A minibinder against a LuxR-family transcriptional regulator

The surface this binder covers, on a LuxR-family transcriptional regulator from Bacteroidota, is made of two helical stretches, the loop that joins them and a second loop nearby. It is largely nonpolar, with charged side chains scattered among the hydrophobic ones. The binder is a helical protein of 85 residues. All structures and binding effects described here come from computation, and none from measurement.

Target sequence, possibly a single domain of the protein: MTDEHRIQQRLAEIAAVADSMPGVVIVLNDDCRRVLYMSARGLAELGTTLAEVTALGEEYYARYFNPDEAHEYVPKVVGLLERNDLSYTVTFFQQVRTGPQGCFELHLSTARVLLQGQQGRPLLTICLSCRIDPDSHITTKVQRLLDENTFLRAHAARFAGLTKRERQVLAGISRGLSSGELAEALFISAQTVDTHRRNLRQKLQTTSAFELGQYARAFDLI

Starting binder: MSEDEEFERSVFSIVWKIDRWFKYGSRELKRLLEEFFKKHGFSDEELEELYEGRSRKLLKKYWRIYKKYEKEIERIEREVRERER

This is the structural model for those sequences.
Amino acid sequence: MTDEHRIQQRLAEIAAVADSMPGVVIVLNDDCRRVLYMSARGLAELGTTLAEVTALGEEYYARYFNPDEAHEYVPKVVGLLERNDLSYTVTFFQQVRTGPQGCFELHLSTARVLLQGQQGRPLLTICLSCRIDPDSHITTKVQRLLDENTFLRAHAARFAGLTKRERQVLAGISRGLSSGELAEALFISAQTVDTHRRNLRQKLQTTSAFELGQYARAFDLI
Amino acid sequence: MSEDEEFERSVFSIVWKIDRWFKYGSRELKRLLEEFFKKHGFSDEELEELYEGRSRKLLKKYWRIYKKYEKEIERIEREVRERER
């Protein structure tokens, strides 16, 4: 039996039961750069067809997943293929969207090599992906942690440029303190606080209260 | 399509290449690729940060070099693979 025939047989076996699974079943080719099968639940969630998603090849990742997270799970998939052990699995979170303009939703995904060729190389990888209830208190916490880790890594250089006083002022701003309240808390003049507010905003390249809050949370200024 | 959009569509592929070469590549492959990227403007510190830090700025810098010299980089990988066969 040729490897091509073994691939088609295994895809047919998966397809026969995949829609009974409570999550989305995805089968990927030998280097995980092409979707070969996705269950109906997954196709509906992404708003696509199997033919369309297969035609994307590796563009599948850019279209449906958050590129800011590539460093979190791509190494796990690379390691899965290099290890090439049918009993080994990887598990990771992914933010999935229904298209370039769709909102990201949190999934928990697990994957393993499903089929090896007659010479031992990987031929198929299977992934099971489950949408985590978006209304769950736990989903909100997990999403916040992922966003904060992404922000931390993207903005570490700017944050490192802040002085100790600028960090203290940033923390106070993020808690809603006025310049007068900060001046009293830090035992400095309100004019000095205003200078620190101006300097930190210039160094962080933002005046947005939301983004200043992201800095305070990501870098643990509370 | 803007350069920023083209880069964003390439991020998964680029992270894949970096992780595979610098984590699972042979010592010789890693050495030759590091020499290549240093020749084209990377410092030792930037390469370490690229490998571990996931800096968006450095990832984009890597992508530009890879895009410009793709054939030469692929030749390096092929030659090492053949020598180590």

At the start, the binder's first helix lays Phe12 against the target between Tyr61 and Val74, and Trp16 against Val74, Val77, Val78 and Leu81. Binder Asp19 touches target Pro75, and Tyr24, in the following binder loop, rests on Val78, Gly79 and Glu82. Binder Arg9, Arg20 and Arg56 form salt bridges with target Glu59, Glu82 and Asp68, respectively. Each variant is made from the best design so far and compared with it.

With Tyr24→Glu/Glu52→Asn, the predicted association with the target deteriorates sharply. The variant has no reliable bound position, so its contacts cannot be read. Binder Tyr24 had lain on the target, whereas Glu52, in the third helix, had no lasting contact. The lost ring is the likelier cause, although the pair cannot establish this.

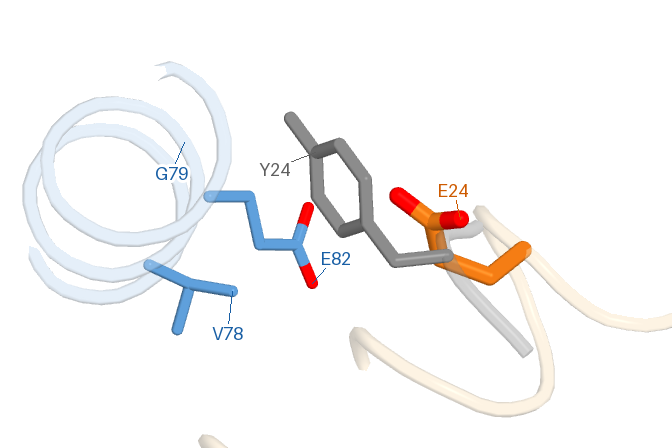
Tyr24→Glu beside target Val78, Gly79 and Glu82, with the old side chain gray, the new one orange and the target's residues blue. Dashes in these pictures mark polar contacts in a single prediction; a bond that most other predictions lack is treated as absent in the text.

The computed result for Arg9→Tyr/Tyr24→Leu is probably a large loss in affinity. Again the binder cannot be placed with confidence. One replacement removes the charge that paired with target Glu59, the other removes the ring over target Val78 and Gly79, and either could contribute.

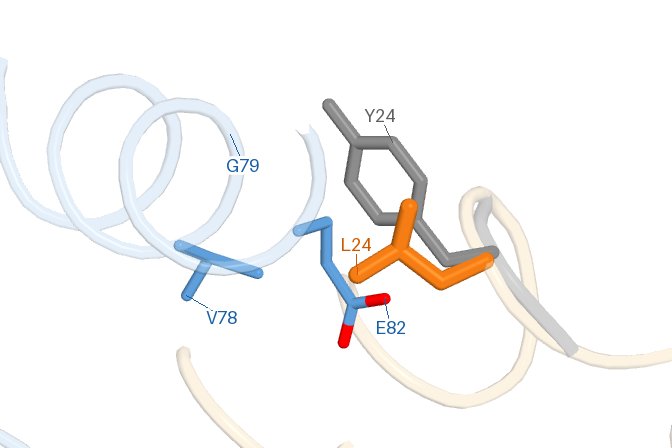
Tyr24→Leu, with the variant laid onto the earlier design's pose, beside target Val78, Gly79 and Glu82.

The model suggests that Tyr24→Glu alone leaves affinity far lower than before. No dependable complex emerges, so this replacement is damaging even without a change at binder position 52. Glutamate offers little surface to target Val78 and would bring a negative charge near Glu82, both plausible penalties. The starting design stays in place.

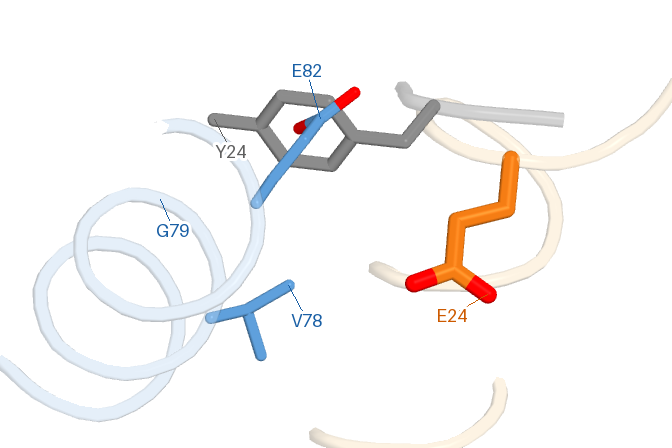
Tyr24→Glu near target Val78, Gly79 and Glu82.

With Trp16→Phe, the modelled association improves greatly. The smaller ring on the first helix keeps target Val74, Val78 and Leu81 and gives up Val77. Nearby, binder Asp19 reaches Val78, while binder Val11 leaves Pro67 and Phe12 leaves Ala62 and Phe65. These contacts do not readily explain the gain, though a phenyl ring may fit among the target's valines more comfortably than an indole. This becomes the best design so far.

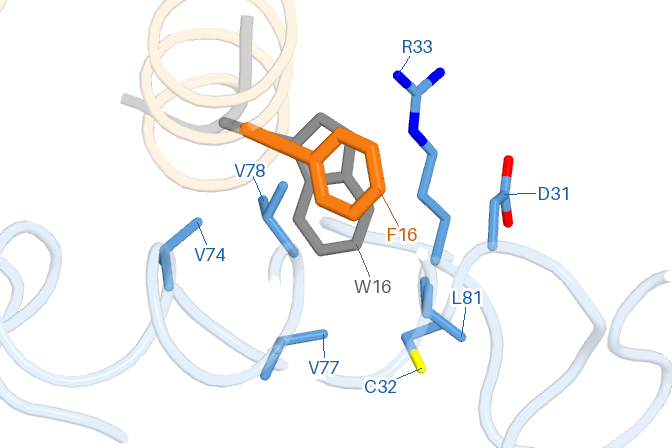
Trp16→Phe among target residues including Arg33, Val74, Val77, Val78 and Leu81.

For Phe12→Tyr, the prediction is probably a steep loss in affinity. The ring still meets target Tyr61, Tyr73 and Val74, trades Arg33 for Ala70, and gains a hydrogen bond to the backbone of Asn66. A hydroxyl must shed water to enter an interface, and the new bond may not repay that cost in such nonpolar surroundings.

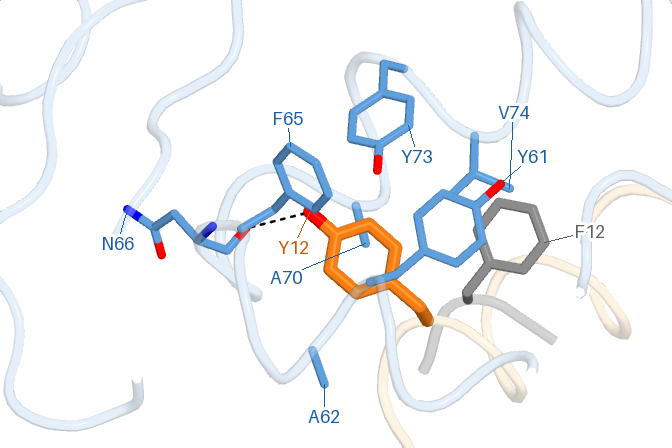
Phe12→Tyr with target residues including Tyr61, Asn66, Ala70, Tyr73 and Val74.

The model puts affinity much lower after Phe12→Leu/Val15→Leu. Binder Phe12 had lain against target Arg33, Tyr61, Tyr73 and Val74, and binder Val15 against Ala70 and Val74, but the variant finds no convincing placement. Removing a ring while enlarging its neighbor one turn along may spoil the fit of the helix, though the two effects cannot be separated here.

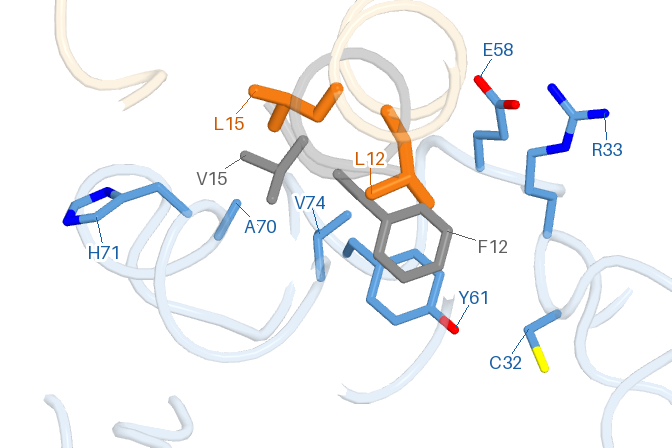
Phe12→Leu/Val15→Leu facing target residues including Arg33, Tyr61, Ala70 and Val74.

With Phe12→Trp, association is predicted to weaken. The indole keeps target Arg33, Tyr61, Tyr73 and Val74 and extends to Cys32, while binder Arg9 stops leaning on Glu59. The added contact brings no benefit, perhaps because the larger ring disturbs the seating of the helix.

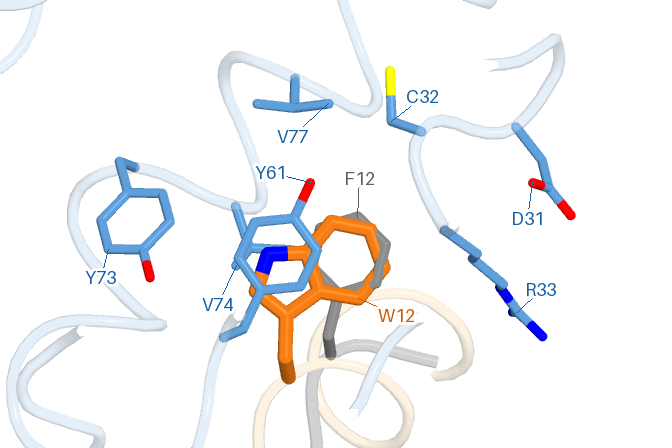
Phe12→Trp beside target residues including Cys32, Arg33, Tyr61, Tyr73 and Val74.

The calculation for Asp19→Ser points to a probable gain in affinity. Serine touches the same target residues as aspartate, Pro75 and Val78, and a small neutral group is presumably easier than a carboxylate to hold against them. Binder Val11 regains Pro67 and Phe12 regains Ala62 and Phe65, although binder Phe16 leaves Leu81 and Arg20 leaves Val78. Ser19 is carried forward with Phe16.

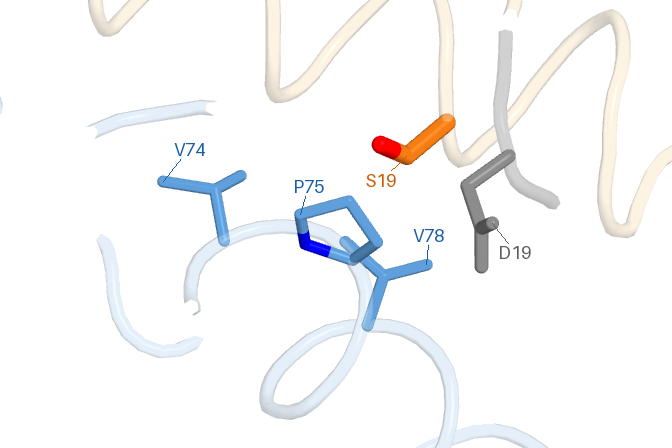
Asp19→Ser next to target Val74, Pro75 and Val78.

The model suggests that Arg56→Ile lowers affinity. Arginine, on the binder's fourth helix, forms a salt bridge with target Asp68, which isoleucine only grazes. Packing along the first helix also shifts, with binder Phe12 losing Ala62 and Asn66 and Phe16 losing Tyr61, but the missing charge pair is the simplest explanation.

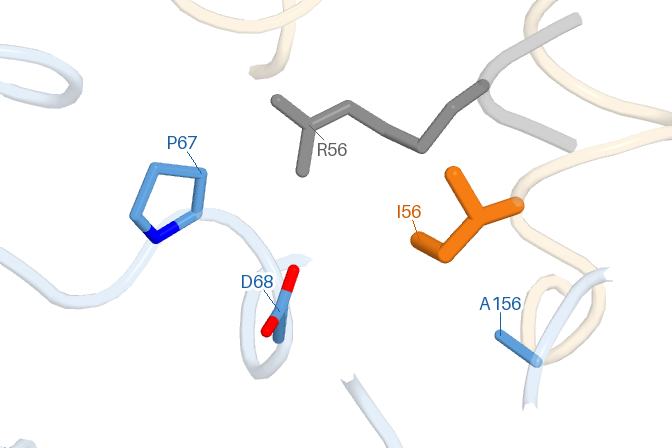
Arg56→Ile near target Pro67, Asp68 and Ala156.

With Phe12→Trp, now in the presence of Ser19, the predicted association seems to hold. Tryptophan keeps target Tyr61, Tyr73 and Val74 and picks up Arg33, at the expense of Ala62, Ala70 and the loop from Phe65 to Pro67. Its effect appears to depend on the rest of the helix, yet in neither setting does it surpass phenylalanine, which is retained.

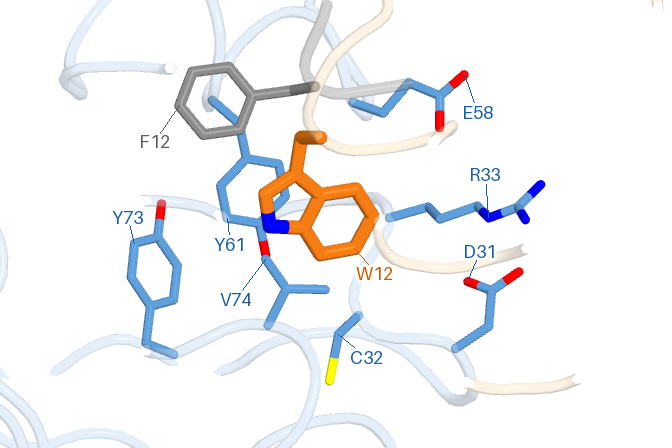
Phe12→Trp with target residues including Arg33, Tyr61, Tyr73 and Val74.

The expected effect of Arg56→Leu is a loss in affinity. Leucine makes no lasting contact with the target, so the bridge to Asp68 disappears, and binder Phe16 again loses Tyr61. Two nonpolar replacements now agree, suggesting that this position contributes through arginine's charge and reach.

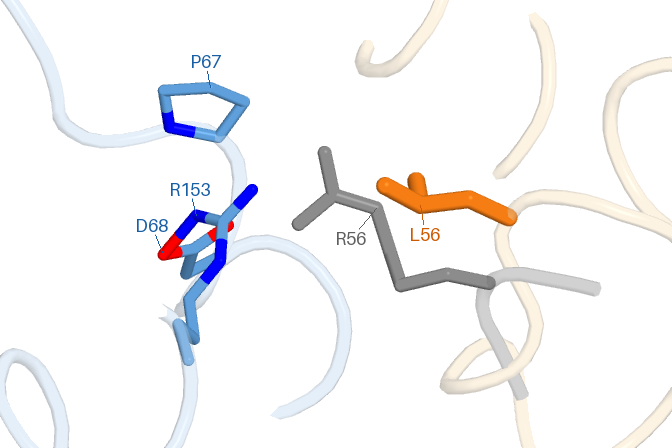
Arg56→Leu near target Pro67, Asp68 and Arg153.

In the model, Ser19→Thr leaves affinity about where it was. Threonine keeps a hydroxyl and the same contacts with target Pro75 and Val78. A hydrogen bond from binder Tyr24 to the Pro75 backbone, present in the best design so far, disappears without evident cost. The extra methyl group seems tolerated, but serine stays.

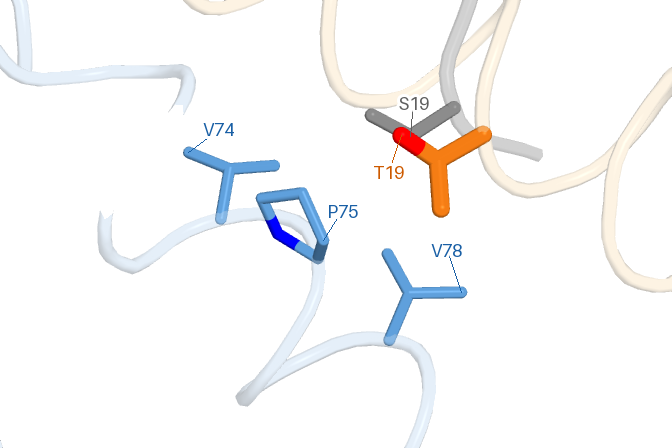
Ser19→Thr next to target Val74, Pro75 and Val78.

With Tyr24→Arg, the computed association deteriorates severely. Arginine still lies along target Val78, Gly79 and Glu82, but lacks the hydrogen bond to Pro75 and gains no salt bridge with Glu82. Since the threonine variant loses that same bond with little effect, the greater loss here may be the flat, rigid ring, which suits the shallow surface over a glycine.

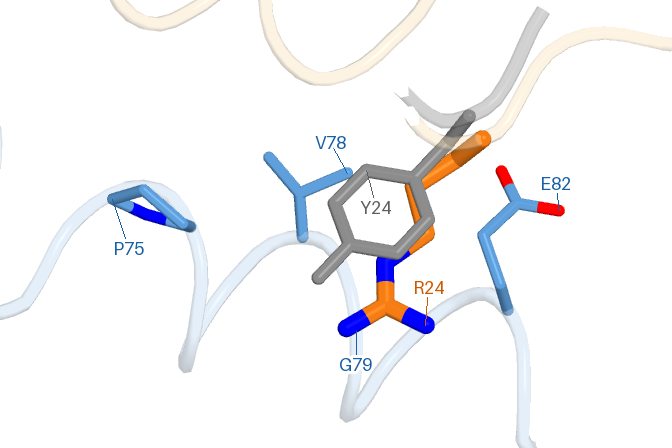
Tyr24→Arg beside target Pro75, Val78, Gly79 and Glu82.

For Ser13→Lys/Ser19→Val, the prediction is probably a loss in affinity. Binder Ser13 only brushes target Glu58, whereas lysine forms a salt bridge with it and also lies against the positively charged Arg33. Valine keeps target Pro75 and Val78, while binder Tyr24 loses its backbone hydrogen bond. Threonine has much the same shape and contacts, so if valine is responsible, its lack of a hydroxyl may be the reason.

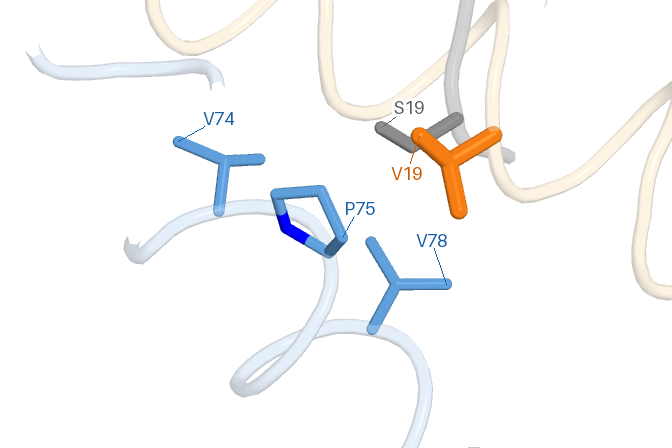
Ser19→Val next to target Val74, Pro75 and Val78.

The model suggests that Lys17→Gln/Ser55→Asn leaves affinity higher than before. Binder Lys17 had placed a positive charge close to target Arg33, while glutamine is neutral and makes no persistent contact. Binder position 55, in a loop, has no regular partner before or after, and binder Arg20 regains Val78. Relief of repulsion is a reasonable inference, although neither replacement is tested alone. Both are carried forward.

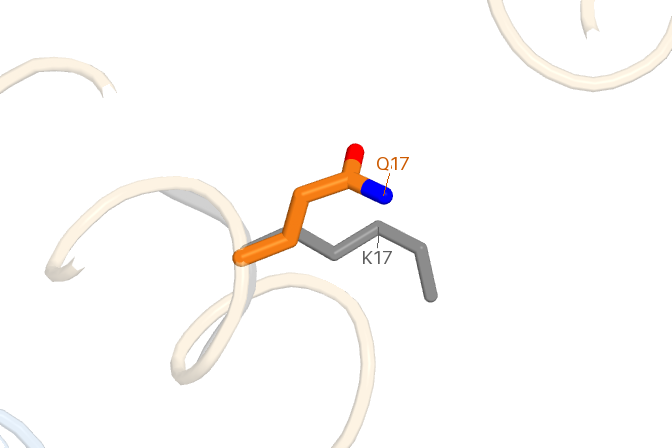
Lys17→Gln, with no target residue near enough to be drawn.

With Tyr24→Leu, the predicted association falls off steeply. Leucine touches target Val78 and Glu82 but loses Gly79 and the hydrogen bond to Pro75. Hydrophobic character alone seems insufficient, probably because a branched side chain cannot lie across the target helix as a ring does.

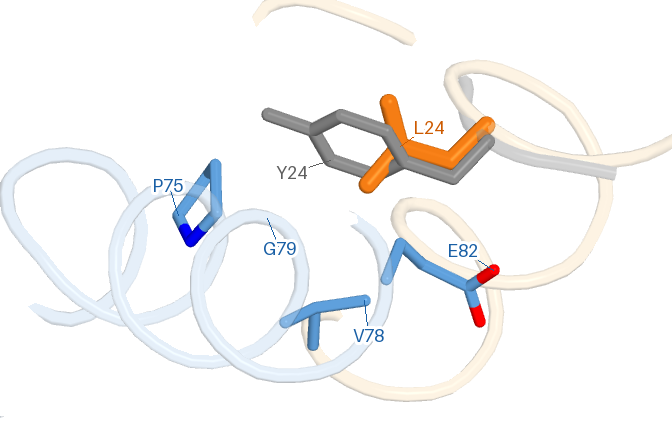
Tyr24→Leu beside target Pro75, Val78, Gly79 and Glu82.

The computed result for Phe12→Leu alone is probably a large loss in affinity. Leucine retains target Tyr61, Pro67, Ala70 and Tyr73 but no longer reaches Ala62, Phe65, Asn66 or Val74. It appears to underfill the site, and it offers no ring to the target's aromatic side chains.

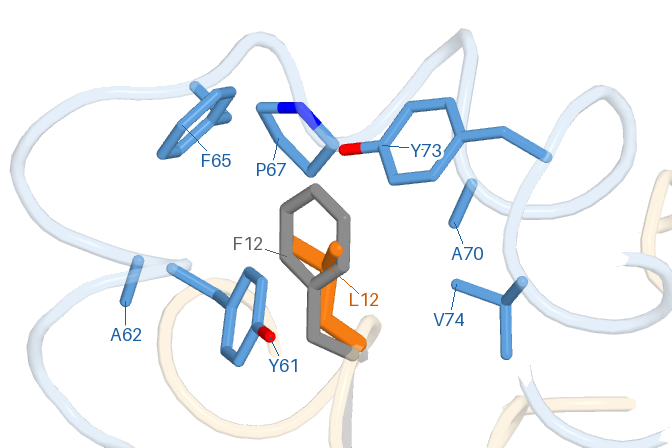
Phe12→Leu among target residues including Tyr61, Ala62, Phe65, Tyr73 and Val74.

According to the model, Ser13→Lys alone leaves affinity roughly unchanged. In the best design so far, serine forms a hydrogen bond with target Glu58, and lysine substitutes a salt bridge, apparently an even exchange. Serine is kept. The result points toward Val19 as the cause of the earlier paired loss, although the surrounding design has since changed.

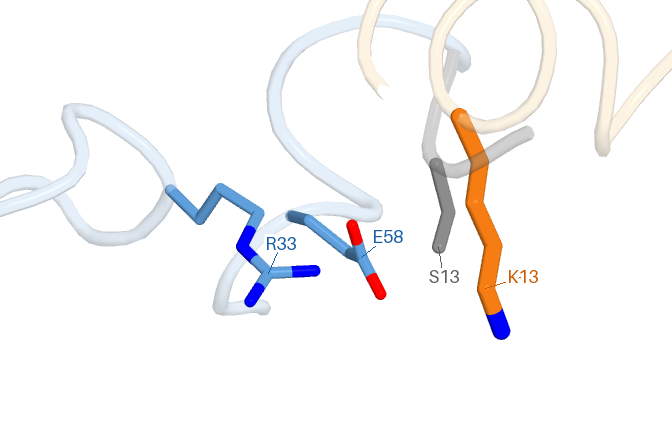
Ser13→Lys near target Arg33 and Glu58.

The best design overall carries Trp16→Phe/Lys17→Gln/Asp19→Ser/Ser55→Asn and is predicted to bind far better than the starting design.

Final binder: MSEDEEFERSVFSIVFQISRWFKYGSRELKRLLEEFFKKHGFSDEELEELYEGRNRKLLKKYWRIYKKYEKEIERIEREVRERER

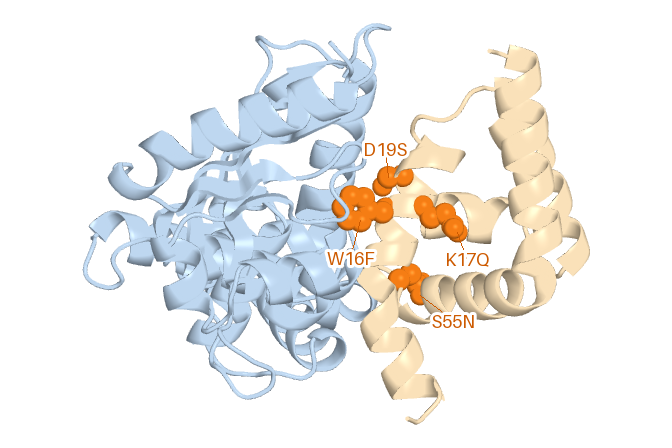
The whole final complex, with the target pale blue, the binder pale orange and the side chains that differ from the start as orange spheres.

The predictions favor an interface carried by aromatic side chains at binder positions 12, 16 and 24. Position 12 is best served by phenylalanine against target Tyr61, Phe65, Tyr73 and Val74, where leucine and tyrosine fare much worse and tryptophan at most draws level. Position 16, on target Val74 and Val78, strongly prefers phenylalanine to tryptophan. Position 24 favors tyrosine across target Val78, Gly79 and Glu82, with glutamate, arginine and leucine all heavily penalized.

Around these rings, the predictions favor a small, neutral, hydroxyl-bearing side chain at binder position 19, over aspartate and probably over valine. They favor arginine at position 56, opposite target Asp68, and accept serine or lysine at position 13, opposite target Glu58. The changes they argue against are removing the ring at position 12 or 24, exchanging the Asp68 salt bridge for a nonpolar side chain, placing a negative charge against target Pro75 and Val78 and, more tentatively, putting a positive charge at binder position 17 beside target Arg33.